Substitutions in a minibinder against a STAS/SEC14 domain-containing protein from Rhodobacterales

Target sequence: MSTQIYETIEQIPTTAPNVYAFRVTGHIDDDASEALAKFMLAAFDRHEEKVDMLLDLTAFTGSDWDSMLDGDVIKSRFRSLSEVRRYAVIGAPDRAAKMIEFMDKIIPVEAKAFDANQKDAAWAFVGASEASVSV

Starting binder sequence: SFAAEYEAEGKRILRENKDDPEKAEELLKDALIRQLFKILLDAFRKALASGGSEESFEKYDKEAVKDAKELRQALRRVQAKLN

Structure prediction before any mutation:
Amino acid sequence: MSTQIYETIEQIPTTAPNVYAFRVTGHIDDDASEALAKFMLAAFDRHEEKVDMLLDLTAFTGSDWDSMLDGDVIKSRFRSLSEVRRYAVIGAPDRAAKMIEFMDKIIPVEAKAFDANQKDAAWAFVGASEASVSV
Amino acid sequence: SFAAEYEAEGKRILRENKDDPEKAEELLKDALIRQLFKILLDAFRKALASGGSEESFEKYDKEAVKDAKELRQALRRVQAKLN
């Protein structure tokens, strides 16, 4: 069972309290970017330890470029440099995957891009599983 | 400033790619991403150099937001020339 953060962003429940996972199901406009940023700022405030993030972009359709420059988005990105340990992205477009590889080389975050068919590897990278699985 | 650097590079990209606006737009997006990383890293390094306290990070958080606002204005000016 997922939680709707915004119209095009769902939170995926995880087996680990410090692991935050999301699925993007469409376009990321200014409001979507702000909603995710505010959610993660609250998550950073909730945890004294670093968190891990997983972002599933397999249904992602695009974003407004100037939404990256909104104040809450910048604040969230800045805090991520010290508050995120591992960051996994699944099914990113080539542009985003290249950005993630660049980030990993120059920031103190372990960031990695995974192809759409590598979801299991992405979950293993952040050390969690989707919590909706029942036996 | 980060905004002035981006605007200068953006004008060069538009000039060099006047016959291929789709390529020019991709190059503008790549340059924007690189400039954003410069803003974030500059603020992060200053916060660490100032002692790495919560107060230092709060100060340079605001500086990064200010620099990003200026960059957004530079982006809008460059995008207006793309059309």

All structures and changes in binding described here were predicted by computation, and none was observed experimentally.

Round 1. Leu40 to Ile, in the binder's second helix, left predicted binding essentially unchanged. The substitution moved a branch in the side chain while preserving its size and hydrophobicity. Neither this variant nor the starting design could be placed reliably on the target, and the starting design remained the current lead.

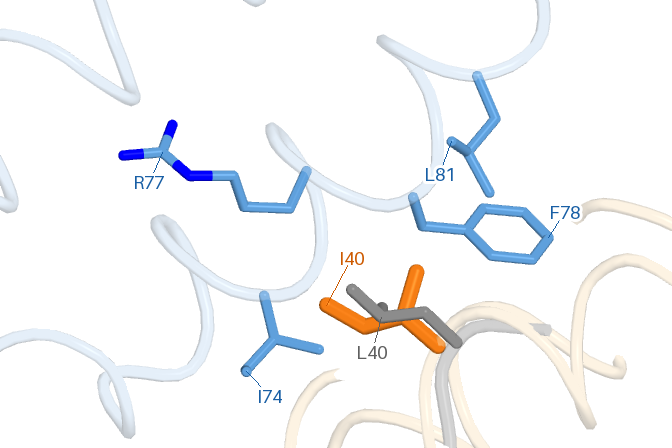
Binder Leu40 to Ile near target Ile74, Arg77, Phe78 and Leu81, with the old side chain in gray, the new one in orange and target residues in blue. These views use one predicted model apiece and draw its polar contacts as dashes; the text goes by what most predictions agree on, which may be fewer bonds.

Round 2. Lys62 to Glu, in the third helix, made no appreciable difference to predicted binding. Reversing this charge left the docking as uncertain as before, and the substitution was dropped.

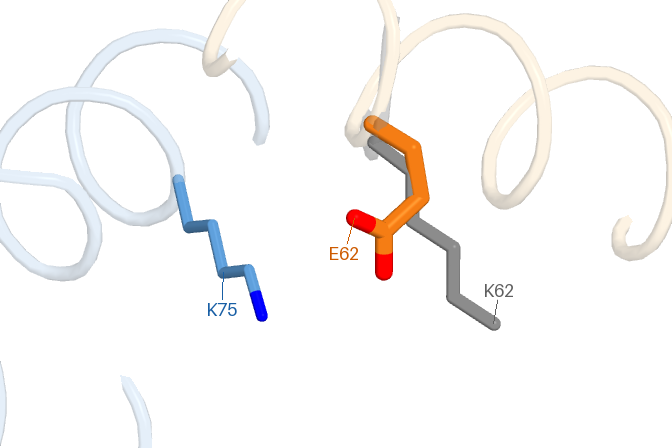
Binder Lys62 to Glu, shown with target Lys75.

Round 3. With Ala68 to Phe, also in the third helix, predicted binding was reduced. An aromatic ring needs far more room than a methyl group, so crowding was a possible cause, but there were no trustworthy contacts to confirm it. Ala68 stayed.

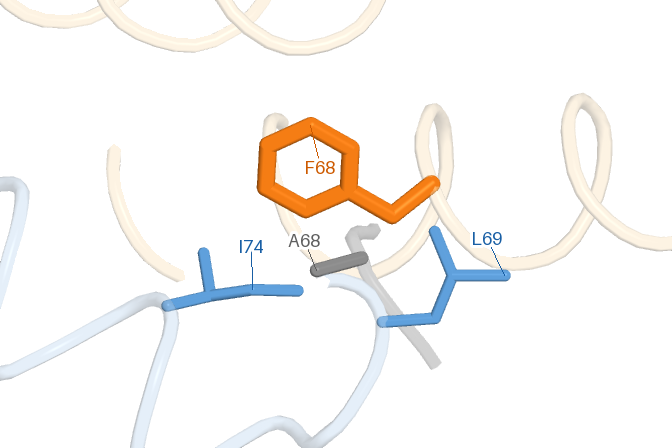
Binder Ala68 to Phe, shown with target Leu69 and Ile74.

Round 4. Ala43 to Leu, in the second helix, reduced predicted binding and was discarded. Added hydrophobic bulk may again have been hard to accommodate, although the binder's position remained too uncertain to tell.

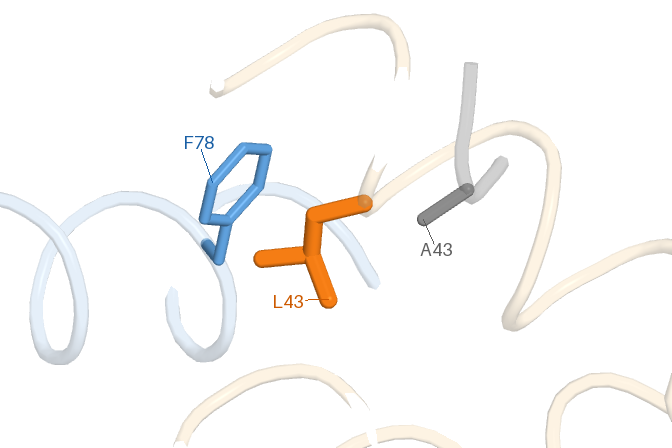
Binder Ala43 to Leu, shown with target Phe78.

Round 5. After Arg72 to Asn, in the third helix, predicted binding was about the same. Trading a long, positive side chain for a short, neutral one did not settle the binder on the target, and the current lead kept its arginine.

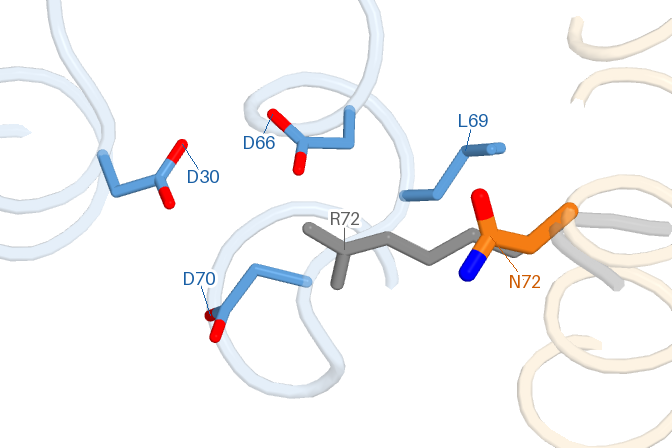
Binder Arg72 to Asn, shown with target Asp30, Asp66, Leu69 and Asp70.

Round 6. Leu41 to Val left predicted binding effectively unchanged. The smaller hydrophobic residue in the second helix produced no well-defined complex and was not kept.

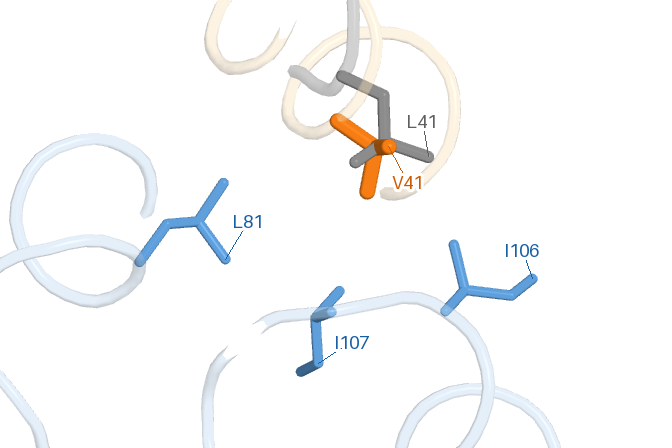
Binder Leu41 to Val, shown with target Leu81, Ile106 and Ile107.

Round 7. Phe57 to Tyr had no clear effect on predicted binding. It added a hydroxyl to a ring in the third helix, but with the docking still unresolved, no partner could be assigned to that group. Phe57 was retained.

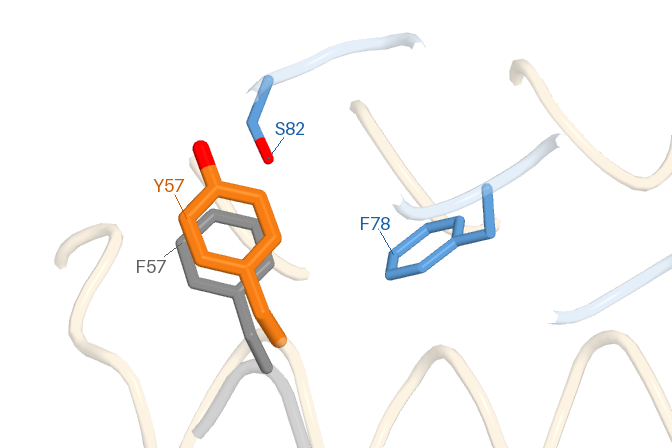
Binder Phe57 to Tyr, shown with target Phe78 and Ser82.

Round 8. Leu40 to Lys reduced predicted binding. Since isoleucine had been tolerated here, the position seemed to prefer a hydrophobic side chain to a charged one, though no dependable complex showed why. The starting design was still the current lead.

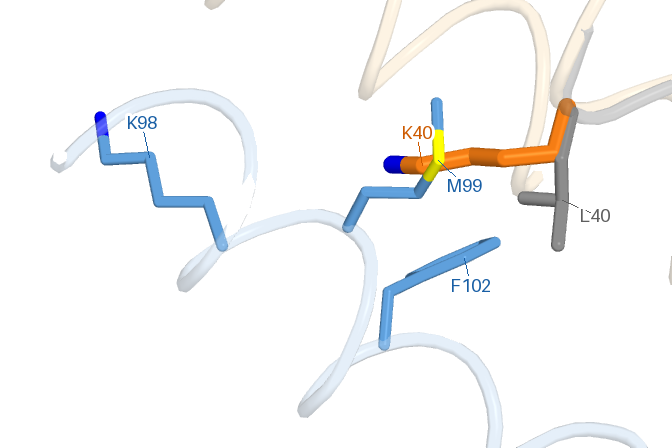
Binder Leu40 to Lys, with the old binder laid onto the new pose, shown with target Lys98, Met99 and Phe102.

Round 9. With Leu36 to Val, in the second helix, predicted binding improved greatly. For the first time the binder took up a well-defined position, with Val36 resting against target Met68. Valine is shorter than leucine and branches closer to the backbone, which may have let the helix seat against this hydrophobic patch. There were no reliable leucine contacts for comparison. The variant became the current lead.

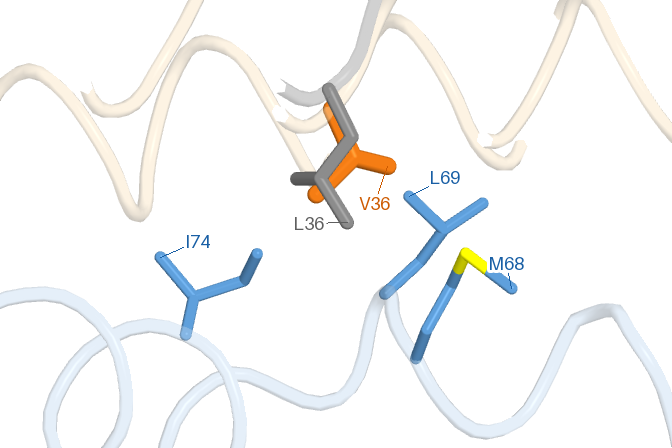
Binder Leu36 to Val, shown with target Met68, Leu69 and Ile74.

Round 10. Asp61 to Arg, in the third helix, sharply reduced predicted binding. The aspartate had lain against target Lys75 and Phe78, whereas the arginine variant could no longer be docked with confidence. Putting a large positive side chain beside Lys75 probably turned an attraction into a repulsion. Asp61 stayed in the current lead.

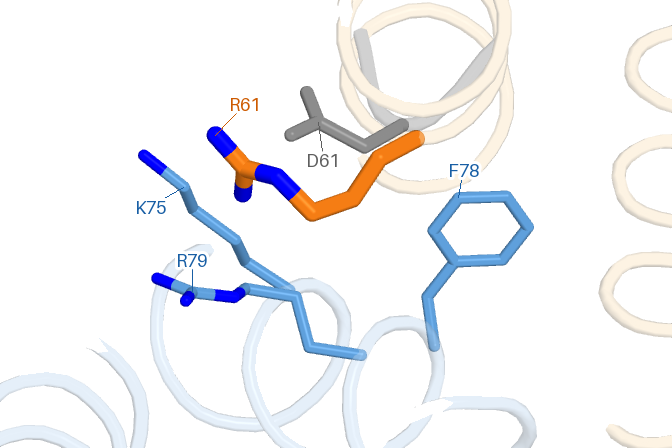
Binder Asp61 to Arg, with the variant laid onto the earlier design's pose, shown with target Lys75, Phe78 and Arg79.

Round 11. Val36 to Ile left predicted binding largely unchanged. Isoleucine kept the contact with target Met68 and also reached Leu69, with no clear benefit. It has the same volume as the original leucine but shares valine's branch at the beta carbon, suggesting that shape mattered more here than size. Valine was kept.

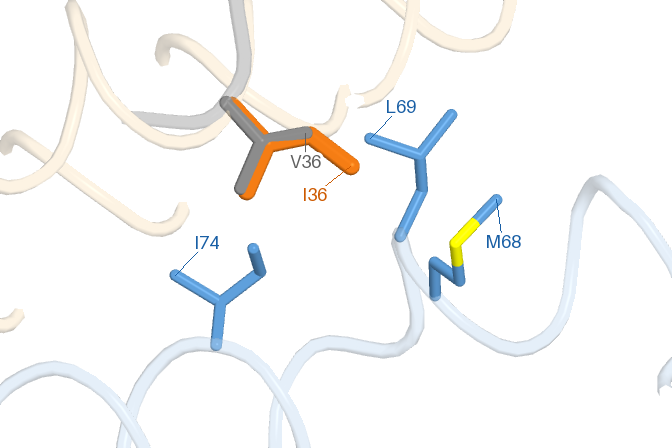
Binder Val36 to Ile, shown with target Met68, Leu69 and Ile74.

Round 12. Predicted binding was greatly reduced by Leu32 to Glu, in the second helix. The leucine had nestled against target Trp65, Met68 and Leu69, and with glutamate the binder lost its defined placement. A carboxylate is costly to strip of water and was probably a poor match for these nonpolar side chains. The substitution was rejected.

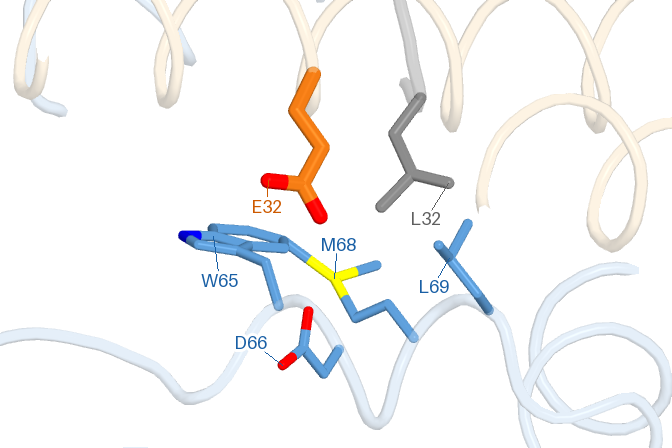
Binder Leu32 to Glu, shown with target Trp65, Asp66, Met68 and Leu69.

Round 13. Asp61 to Glu improved predicted binding by a wide margin. Like aspartate, glutamate touched target Lys75 and Phe78, but it also formed a salt bridge with Lys75, while binder Val65 lost its contact with target Gly71. The extra methylene presumably brought the carboxylate within reach of the lysine, a reading consistent with the setback from arginine. Glu61 joined Val36 in the current lead.

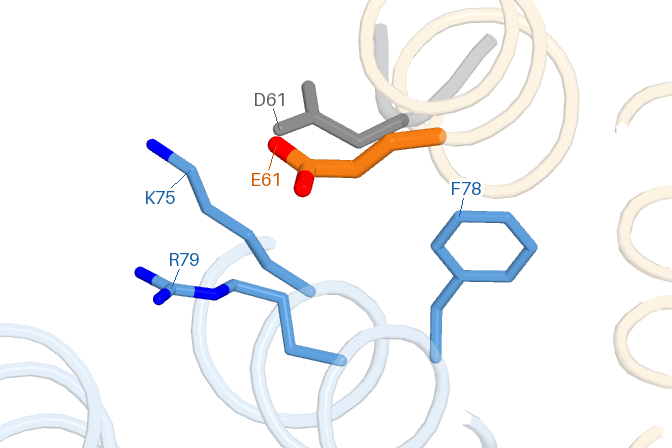
Binder Asp61 to Glu, shown with target Lys75, Phe78 and Arg79.

Round 14. Leu32 to Lys reduced predicted binding severely. The lysine lay against target Trp65 and hydrogen-bonded to its backbone, but gave up leucine's contacts with Met68 and Leu69. Elsewhere, binder Ile33 parted from target Met68, and binder Leu75 from target Trp65 and Asp66. With both charges faring badly at position 32, the likely requirement was hydrophobic packing, which the hydrogen bond could not replace. Leu32 was retained.

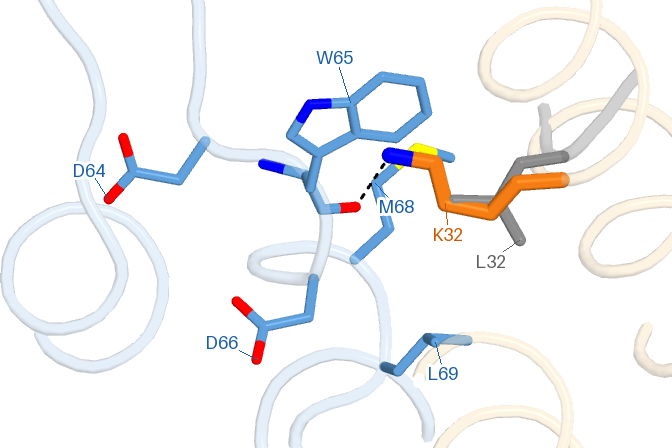
Binder Leu32 to Lys, shown with target Asp64, Trp65, Asp66, Met68 and Leu69.

Round 15. Leu75 to His, in the third helix, reduced predicted binding. Leucine had touched target Trp65 and Asp66, whereas histidine reached only Trp65. The flat, more polar imidazole probably fitted this surface less well, and the current lead was left as it was.

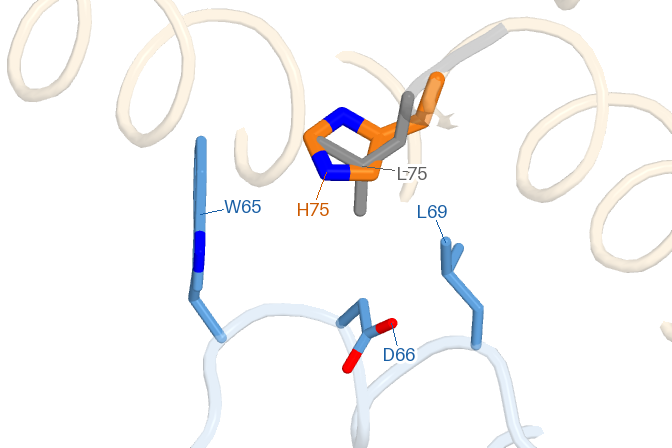
Binder Leu75 to His, shown with target Trp65, Asp66 and Leu69.

Round 16. With Phe37 to Lys, in the second helix, predicted binding improved. Phenylalanine had rested on target Met103. Lysine instead lay along Phe102 and hydrogen-bonded to the backbone of Lys98 and Glu101, where a target helix gave way to a loop. Its aliphatic stem plausibly preserved some nonpolar contact while its amino group engaged exposed carbonyl oxygens, which a phenyl ring could not do. This substitution was carried forward.

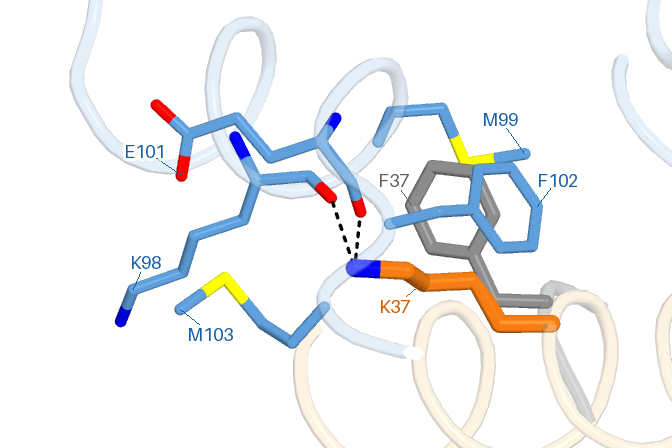
Binder Phe37 to Lys, shown with target Lys98, Met99, Glu101, Phe102 and Met103.

The best design overall combined Leu36 to Val, Phe37 to Lys and Asp61 to Glu. Its predicted binding was greatly improved over the starting design, and its interface was modelled with confidence.

Final binder sequence: SFAAEYEAEGKRILRENKDDPEKAEELLKDALIRQVKKILLDAFRKALASGGSEESFEKYEKEAVKDAKELRQALRRVQAKLN

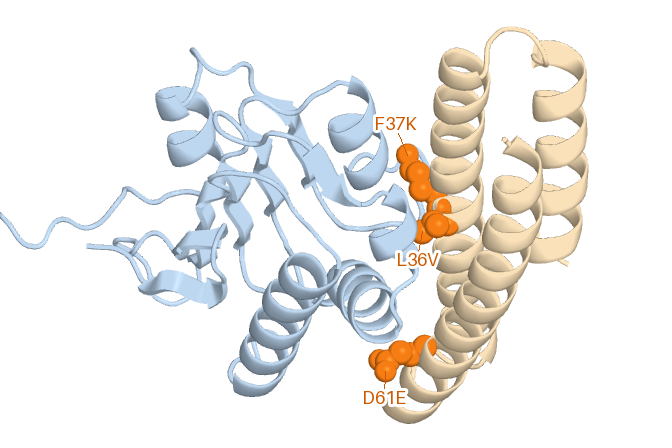
The final complex, with the target in pale blue, the binder in pale orange and the side chains that differ from the start as orange spheres.

The predictions favored a largely hydrophobic face built from the binder's second and third helices. At one end, binder Leu32, Ile33, Val36 and Leu75 covered the target patch of Trp65, Met68, Leu69 and Met99. Leucine was preferred at 32 and 75, and a beta-branched residue, valine or isoleucine, at 36. Further along, binder Leu40, Ala43, Phe44 and Phe57 gathered around target Phe78, with Phe44 also reaching Leu81 and the Ile106 to Pro108 loop. Binder Ala68 sat against target Ile74.

Among polar residues, the predictions favored lysine at binder position 37, to meet the target backbone at Lys98 and Glu101, and glutamate at 61, beside target Lys75. The Glu61 salt bridge seen in round 13 was absent from the final model, although the residues still touched, so that bond was less certain than the preference for glutamate. The final model also had salt bridges from binder Asp30 to target Arg95, binder Arg45 to target Asp104, and binder Arg72 to target Asp30 and Asp66, none of them tested in a well-docked design.

The predictions argued most strongly against either charge at binder position 32, arginine at 61 and leucine at 36, and less strongly against histidine at 75. Lysine at 40, leucine at 43 and phenylalanine at 68 were also disfavored, though only in designs whose placement was uncertain. A hydrophobic side chain at 40 and small ones at 43 and 68 were therefore the more tentative preferences.